Mutating a nanobody against a transthyretin-like protein

This site asks a binder to cover greasy side chains on the target's strands while also satisfying the histidines, charges and backbone groups around them. Burying nonpolar surface is generally favorable, but burying a polar group without a partner has a cost. The target is a transthyretin/hydroxyisourate hydrolase domain-containing protein from Pseudomonadota, and the binder is a nanobody with three recognition loops, CDR1 to CDR3. All structures and binding effects here are computed, not measured.

Target sequence: MATVSSHILNAVDGTHAAGVAVRLINLGTGETLFDTMTDAGGRLKEVVSRIDRDAEYELTFDVGAYWVARGIAPRMREIVLRFGMPDDDGTYHSPIIASPNGYSVWTSE

Starting nanobody: DVQLVESGGGVVQPGGSLRLSCVASGYLSNFVLLGWYRQAPGKEREKVAHIILGVILSYADSAKGRFTISRDESKNTVYLQMNSLRPEDTAAYYCRAVRMADLEDYWGQGTLVTVSS

Here is the predicted structure of the unmutated complex.
């Protein structure tokens, strides 16, 4: 089983972004593996099974809805990451610094 | 593994000044956010000032024009210069750091500031 995780910092106010909708899709099959939200601390942590090591996965963060709920009209509505999971027991962590009109994302081990 | 140690708090008269220091156990460039927060008795903790990505400064309305956040990278230290202090500035002041690698929060133990007439 693999772990897909993230942590989001709101670069406007320095809080961690809670309630950001996040979904993971296997692009090869179209299967949605999870569709959830970041927790009260701005974290995502989902354990997923039956990983296809040859598939491409798409992790999507609905930051647009998050900003709109806070009264801000962003240009960037989604952050979309596409990656493989070649280690089906691996951890795939992608921290994010988010602003309404820009973001930084990286992977960490 | 990250430690933050505040100092510089104390008792001061209204209109006085204090400089708070926060020494980090590692390089300041390891942190995406460095900031100062405070909590008065019976109140929720609130932001006073922060620096994001080394260049984006933000101050609470109550601090603007009176407080200045700064850093000295050679000493791994973040400062809060507090001028024109008022009784409502009385609080425990906390250093906050958010580590670049994982965006985890680290907090210092706090330093007490008392402004009394």
């Amino acid at each position: 089983m693999a772990t897909v995780s993230s942590h989001i910092l709101n670069a406007v106010d320095g809080t961690h972004a809670a309630g950001v909708a996040v979904r993971l899709i296997n692009l090869g099959t179209g299967e949605t593996l999870f569709d959830t939200m970041t927790d009260a601390g701005g974290r995502l942590k989902e354990v997923v099974s039956r990983i296809d090591r040859d598939a491409e996965y798409e992790l999507t963060f609905d930051v647009g809805a998050y900003w709109v709920a806070r009264g801000i009209a962003p240009r960037m509505r989604e952050i979309v990451l596409r990656f493989g999971m070649p280690d089906d027991d691996g951890t795939y962590h992608s921290p994010i610094i988010a602003s309404p009109n820009g973001y930084s994302v990286w992977t960490s081990e | 593994d990250v430690q933050l140690v505040e100092s510089g708090g104390g008792v001061v008269q209204p209109g006085g000044s204090l400089r708070l220091s926060c020494v980090a156990s590692g390089y300041l460039s390891n942190f995406v956010l460095l900031g100062w927060y405070r909590q008065a008795p019976g109140k929720e903790r609130e932001k006073v000032a922060h620096i994001i990505l080394g260049v984006i400064l933000s101050y609470a309305d109550s601090a603007k024009g009176r407080f200045t956040i700064s850093r000295d990278e050679s000493k791994n230290t973040v400062y809060l210069q507090m001028n024109s202090l008022r009784p409502e500035d009385t609080a425990a002041y906390y250093c906050r750091a958010v580590r670049m690698a994982d965006l985890e929060d680290y907090w210092g133990q706090g330093t007490l500031v008392t402004v009394s007439s």

Numbering runs sequentially along each chain, without an antibody scheme. Mutations are always in the binder, and each variant is made from and compared with the best design so far, initially the starting nanobody.

1. Problem: What does R96→Q in CDR3 do? Solution: The variant is predicted to bind far worse. Binder R96 hydrogen-bonds to the backbone of target G14, whereas with glutamine the model finds no reliable arrangement of the complex. The shorter, neutral side chain may be unable to replace that bond.

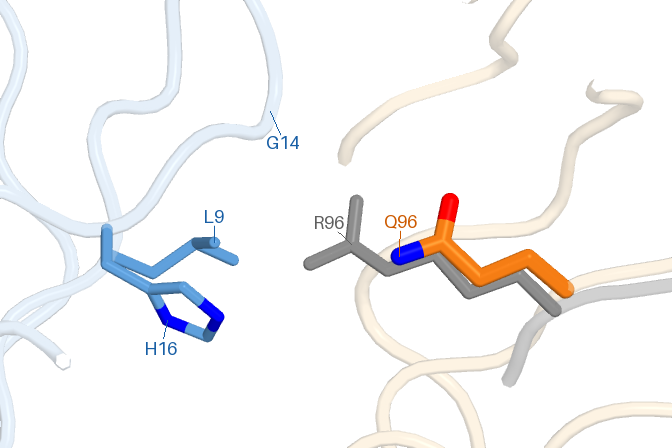
R96→Q is shown near target L9, G14 and H16, with the old side chain gray, the new one orange and target residues blue. Each close-up shows one of several predicted models, with close polar atoms joined by dashes; the text counts only contacts that most of the models share.

2. Problem: How does D102→G + L103→N in CDR3 fare? Solution: It ranks lower. Originally, the backbone of binder D102 bonds to target H7, while binder L103 rests against target H7, P95 and W106 and makes a backbone hydrogen bond to target H16. The variant's placement is uncertain. Added flexibility or lost nonpolar surface could be responsible, but the two mutations cannot be separated here.

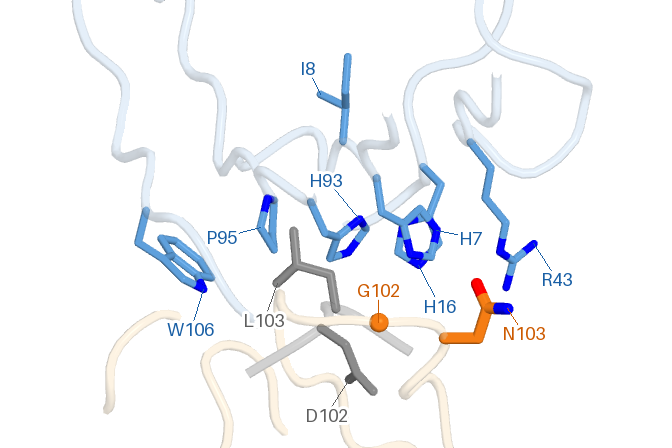
D102→G + L103→N is laid onto the earlier design's pose, near target H7, H16, R43, P95 and W106.

3. Problem: What follows from L103→T alone? Solution: The calculation disfavors it. Threonine stays against target H7 and P95 and hydrogen-bonds to H7, but gives up leucine's contacts with target W106 and H16. Other contacts shift too. New hydrogen bonds apparently do not repay the loss of a larger nonpolar side chain.

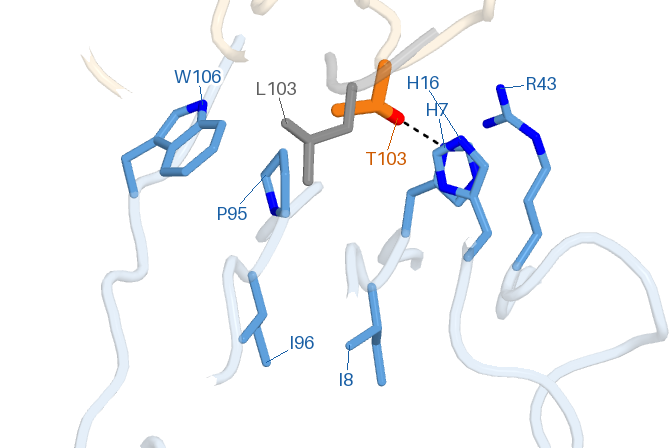
L103→T is shown with target H7, H16, P95 and W106.

4. Problem: What is the effect of D105→S in CDR3? Solution: The variant is less likely to bind, by the model. Binder D105 hydrogen-bonds to target H16, which serine only grazes, and binder L33 loses contact with target G14. Serine probably lacks the reach or charge to hold the histidine.

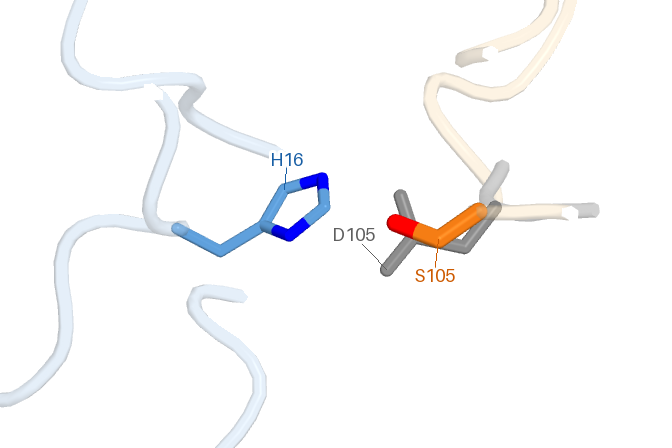
D105→S is shown beside target H16.

5. Problem: And D105→Q? Solution: It ranks far lower. Aspartate's bond to target H16 gives way to a complex the model cannot place with confidence. Since both a shorter and a longer neutral residue lose ground, aspartate's charge and geometry together seem to matter.

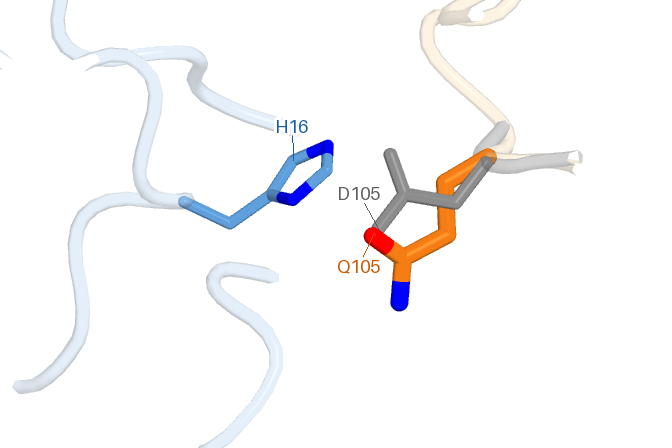
D105→Q is shown beside target H16.

6. Problem: How does A101→L + L103→F in CDR3 compare? Solution: It is predicted to bind better, and both mutations are carried forward. Binder F103 keeps leucine's contacts with target H7, P95 and W106 and adds target L9, although the backbone bonds from binder 102 to target H7 and from binder 103 to target H16 disappear. Binder A101 only brushed the target, and L101 has no lasting contact. Elsewhere, binder V32 reaches target W106, binder I52 reaches target I97, and binder H50 bonds to the backbone of target A11. The ring plausibly fills the nonpolar patch better, but this pair alone cannot assign credit.

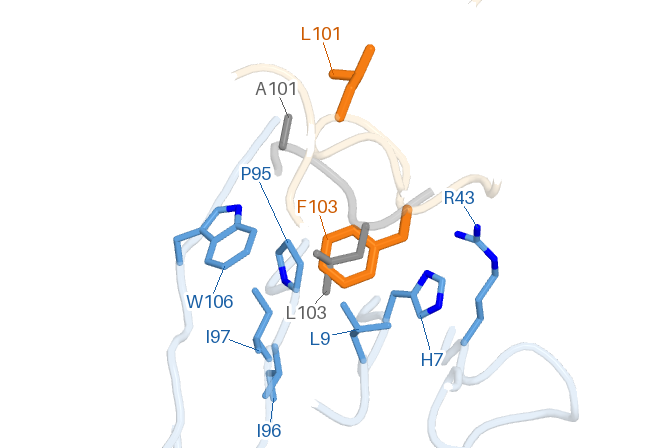
A101→L + L103→F is shown with target H7, L9, P95 and W106.

7. Problem: What does I56→P in CDR2 do? Solution: The calculation favors it, and the proline is kept. Neither residue touches the target consistently, yet binder I52 now meets target L9 and binder V55 meets target A11. Proline restricts the backbone, so it may help indirectly by shaping the loop.

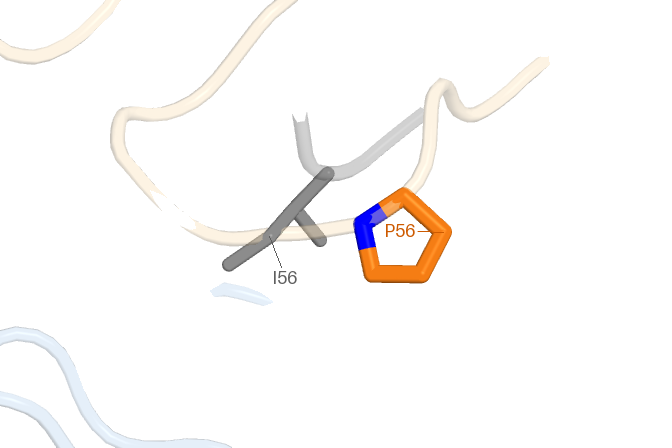
I56→P is shown with no target residue close enough to draw.

8. Problem: What happens with the reversal F103→L? Solution: It ranks lower. Leucine regains a backbone bond to target H16 and forms one to target H7, but loses the ring's contact with target L9. Binder K47 and H50 also lose their bonds to the backbone of target V12 and A11. With L101 still present, this variant isolates the benefit of phenylalanine, which probably comes from broader nonpolar coverage.

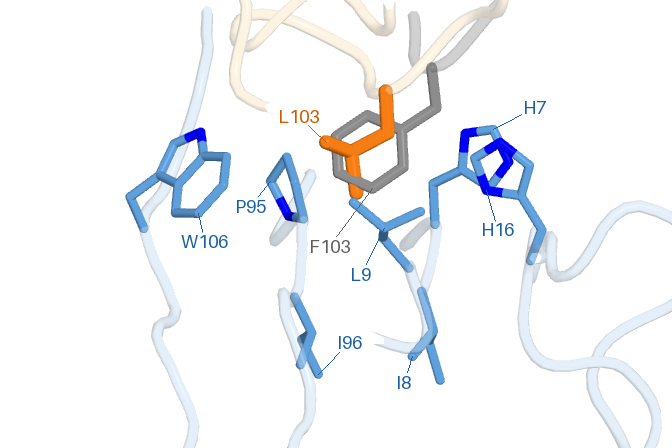
F103→L is shown with target H7, L9, H16, P95 and W106.

9. Problem: How does I52→T in CDR2 fare? Solution: It is predicted to bind worse. Binder I52 lies against target L9, A11 and I97, whereas threonine retains only A11. New contacts from binder L53 and S58 do not compensate. A hydroxyl seems poorly suited to these nonpolar neighbors.

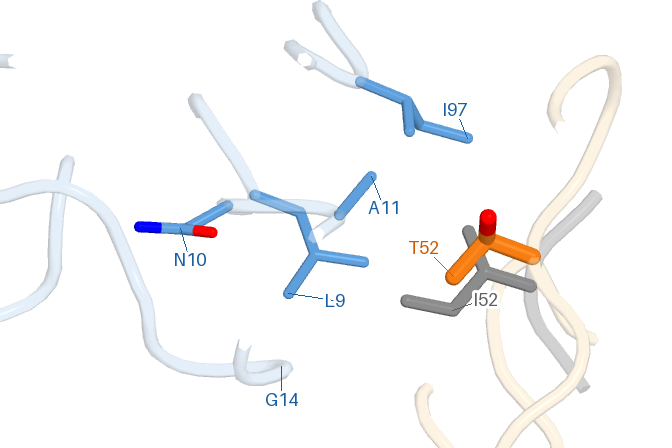
I52→T is shown with target L9, A11 and I97.

10. Problem: What comes of H50→V + S58→F in CDR2? Solution: The pair is strongly disfavored by the calculation. Binder H50 bonds to the backbone of target A11 and leans on target D13, while binder S58 skims target V12. Neither replacement keeps a stable contact, and binder L33, I52 and D102 lose contacts as well. Either mutation, or their combination, could be the cause.

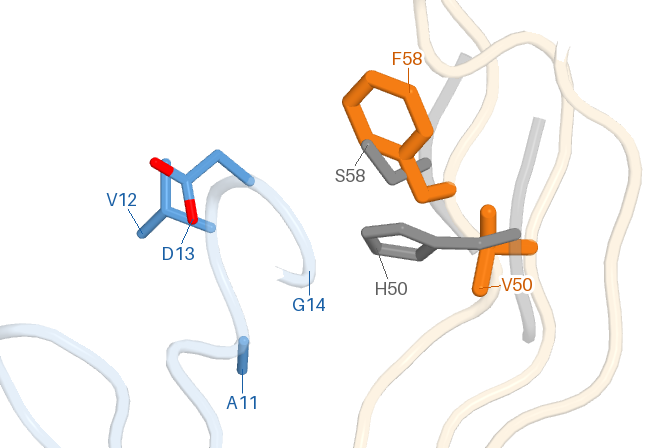
H50→V + S58→F is shown with target A11, V12, D13 and G14.

11. Problem: What is the effect of V32→E in CDR1? Solution: The variant is far less likely to bind, by the model. Glutamate touches target I97 and W106 just as valine does, but binder F103 loses target L9, P95 and W106, while binder M100 moves against target H7, I8 and L9. A charge on this greasy surface is probably costly and appears to unsettle CDR3.

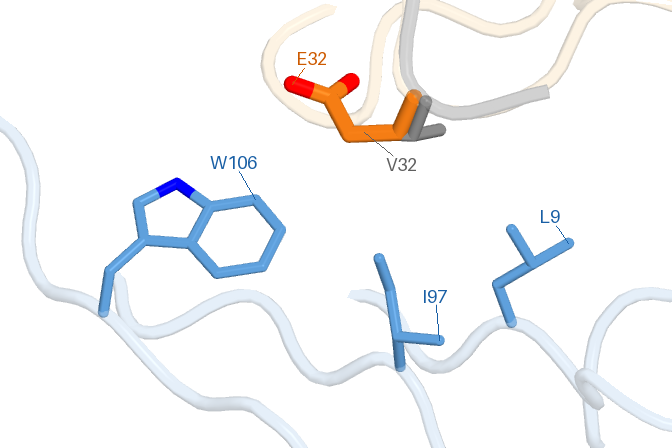
V32→E is shown with target L9, I97 and W106.

12. Problem: How does R96→Y compare? Solution: It ranks far lower. Arginine's bond to the backbone of target G14 is replaced by glancing contact with target G14 and H16. Binder H50 also loses its bond to target A11, and binder I52 leaves target L9. A rigid ring presumably cannot place a hydrogen-bond donor where arginine does.

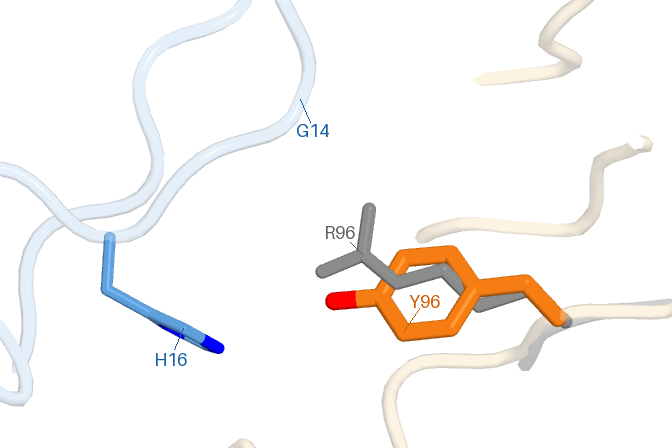
R96→Y is shown with target G14 and H16.

13. Problem: What follows from I52→L + R96→K? Solution: It is predicted to bind far worse. Binder K96 preserves the bond to target G14, and binder L52 keeps target A11 and I97 but not L9. Binder V32 and V55 lose contacts, while binder Y37 and K47 gain them at target D13. Neither mutation can be blamed alone, but keeping the G14 bond does not guarantee a good ranking.

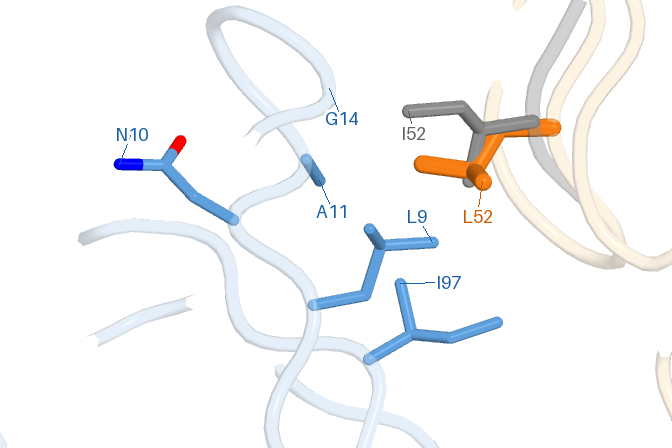
The I52→L mutation is shown with target L9, A11 and I97.

14. Problem: What does L33→F in CDR1 do? Solution: The calculation disfavors it. Both side chains sit against target L9 and G14, so the contacts do not explain the drop. The ring may simply be too bulky here.

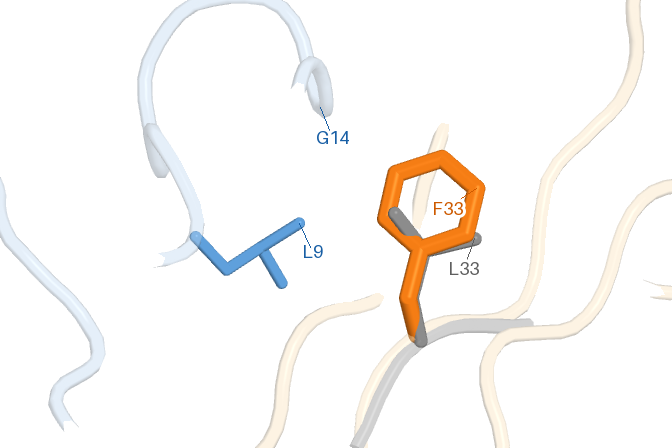
L33→F is shown with target L9 and G14.

15. Problem: How does I52→M fare? Solution: It ranks lower. Methionine touches target L9, A11 and I97, as isoleucine does, so the contacts offer no explanation. A flexible, unbranched side chain may pay more to settle into place.

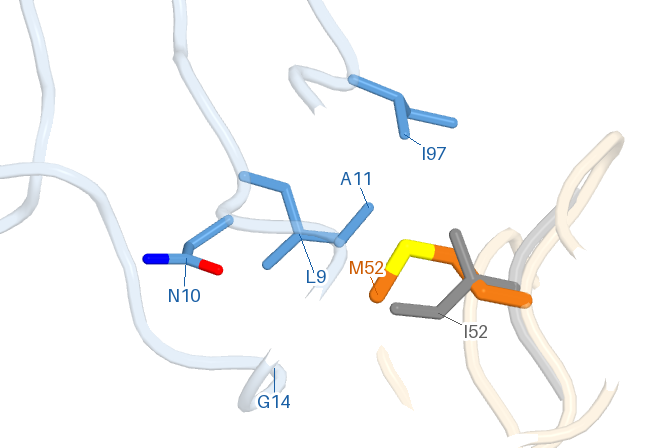
I52→M is shown with target L9, A11 and I97.

16. Problem: What happens with I52→T + S58→G? Solution: The variant is much less likely to bind, by the model. Binder T52 leaves target L9 and only brushes A11 and I97, and binder G58 loses serine's faint contact with target V12. The drop exceeds that for I52→T alone, suggesting that glycine adds harm in this setting, perhaps by loosening the loop.

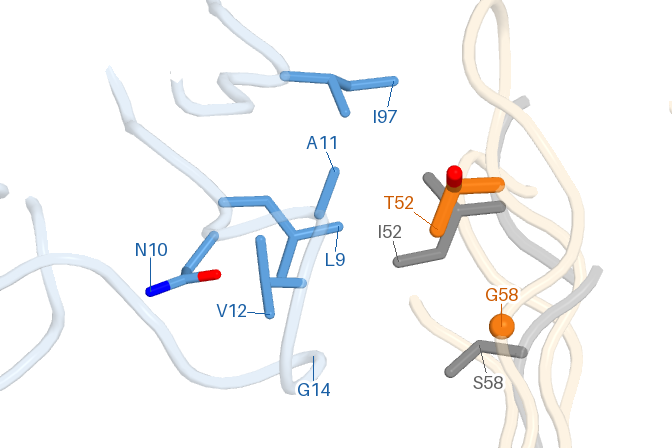
I52→T + S58→G is shown with target L9, A11, V12 and I97.

17. Problem: What is the effect of R96→N? Solution: It is predicted to bind far worse. Arginine reaches the backbone of target G14, but asparagine makes no persistent contact with the target. As with glutamine and tyrosine, the loss suggests a need for arginine's long, charged donor.

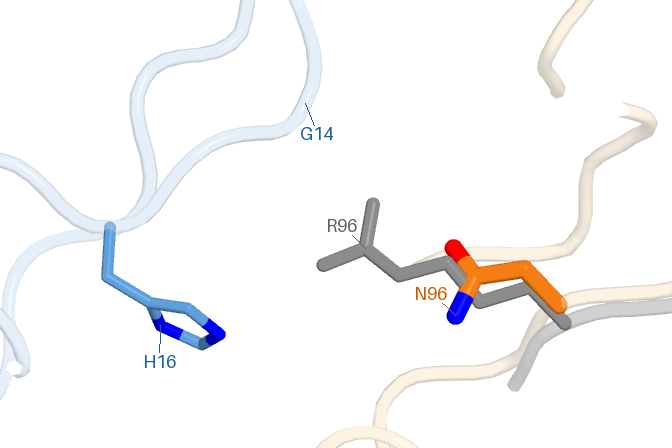
R96→N is shown with target G14 and H16.

18. Problem: How does H50→L compare? Solution: It ranks about the same, so histidine stays. Leucine gives up the bond to target A11 and only grazes target D13 and G14, and binder I52 loses target L9. These contacts therefore seem dispensable, and the missing A11 bond is unlikely to explain variant 10 by itself.

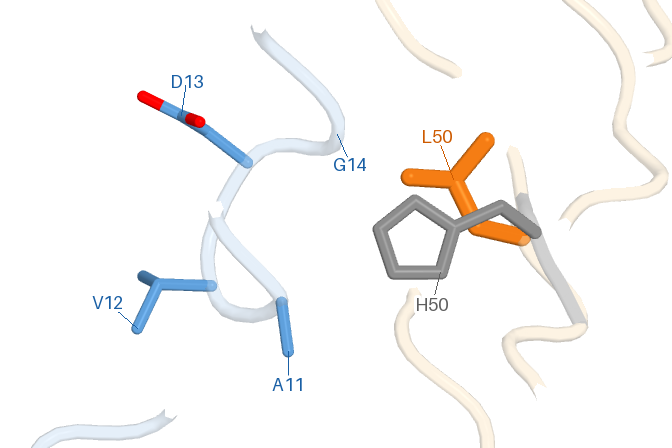
H50→L is shown with target A11, D13 and G14.

19. Problem: What comes of I52→V? Solution: The variant is predicted to bind better, and valine is kept. It holds target A11 and I97 while releasing L9, so the gain is not explained by added contact. Valine has threonine's shape without its hydroxyl and is smaller than isoleucine, leucine or methionine, which suggests that a compact nonpolar residue fits best.

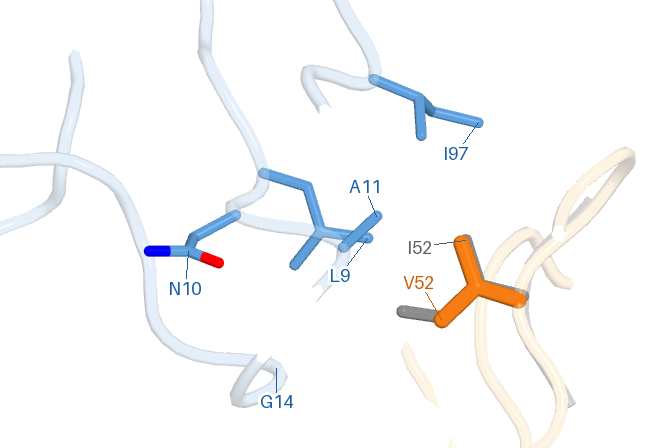
I52→V is shown with target L9, A11 and I97.

The best design overall carries I52→V + I56→P + A101→L + L103→F. It ranks far higher than the starting nanobody, and its interface is predicted with confidence.

Final nanobody: DVQLVESGGGVVQPGGSLRLSCVASGYLSNFVLLGWYRQAPGKEREKVAHIVLGVPLSYADSAKGRFTISRDESKNTVYLQMNSLRPEDTAAYYCRAVRMLDFEDYWGQGTLVTVSS

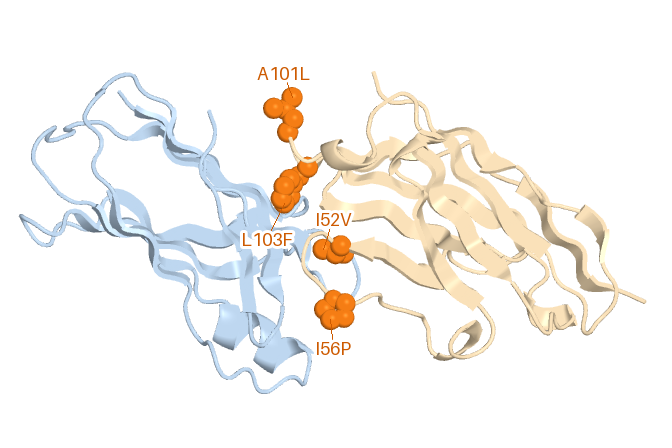
The final complex is shown with the target pale blue, the binder pale orange and the side chains that differ from the start as orange spheres.

The predictions favor a binder that covers the target's nonpolar surface with closely fitted side chains. Phenylalanine at binder 103 spans target H7, L9, P95, I96 and W106. Valine at binder 32 covers target I97 and W106, leucine at 33 covers target L9 and G14, and valine at 52 covers target A11 and I97. Proline at binder 56 is favored without direct contact, while L101 has no demonstrated benefit of its own.

Among the polar contacts, the predictions favor arginine at binder 96 for the backbone of target G14 and aspartate at 105 for target H16. Binder E104 forms a salt bridge with target R43, though its importance is untested, and position 50 tolerates leucine as well as histidine. The calculation disfavors a negative charge at binder 32, a bulky ring at 33, a polar or long flexible residue at 52, smaller or polar residues at 103, and neutral replacements at 96 or 105.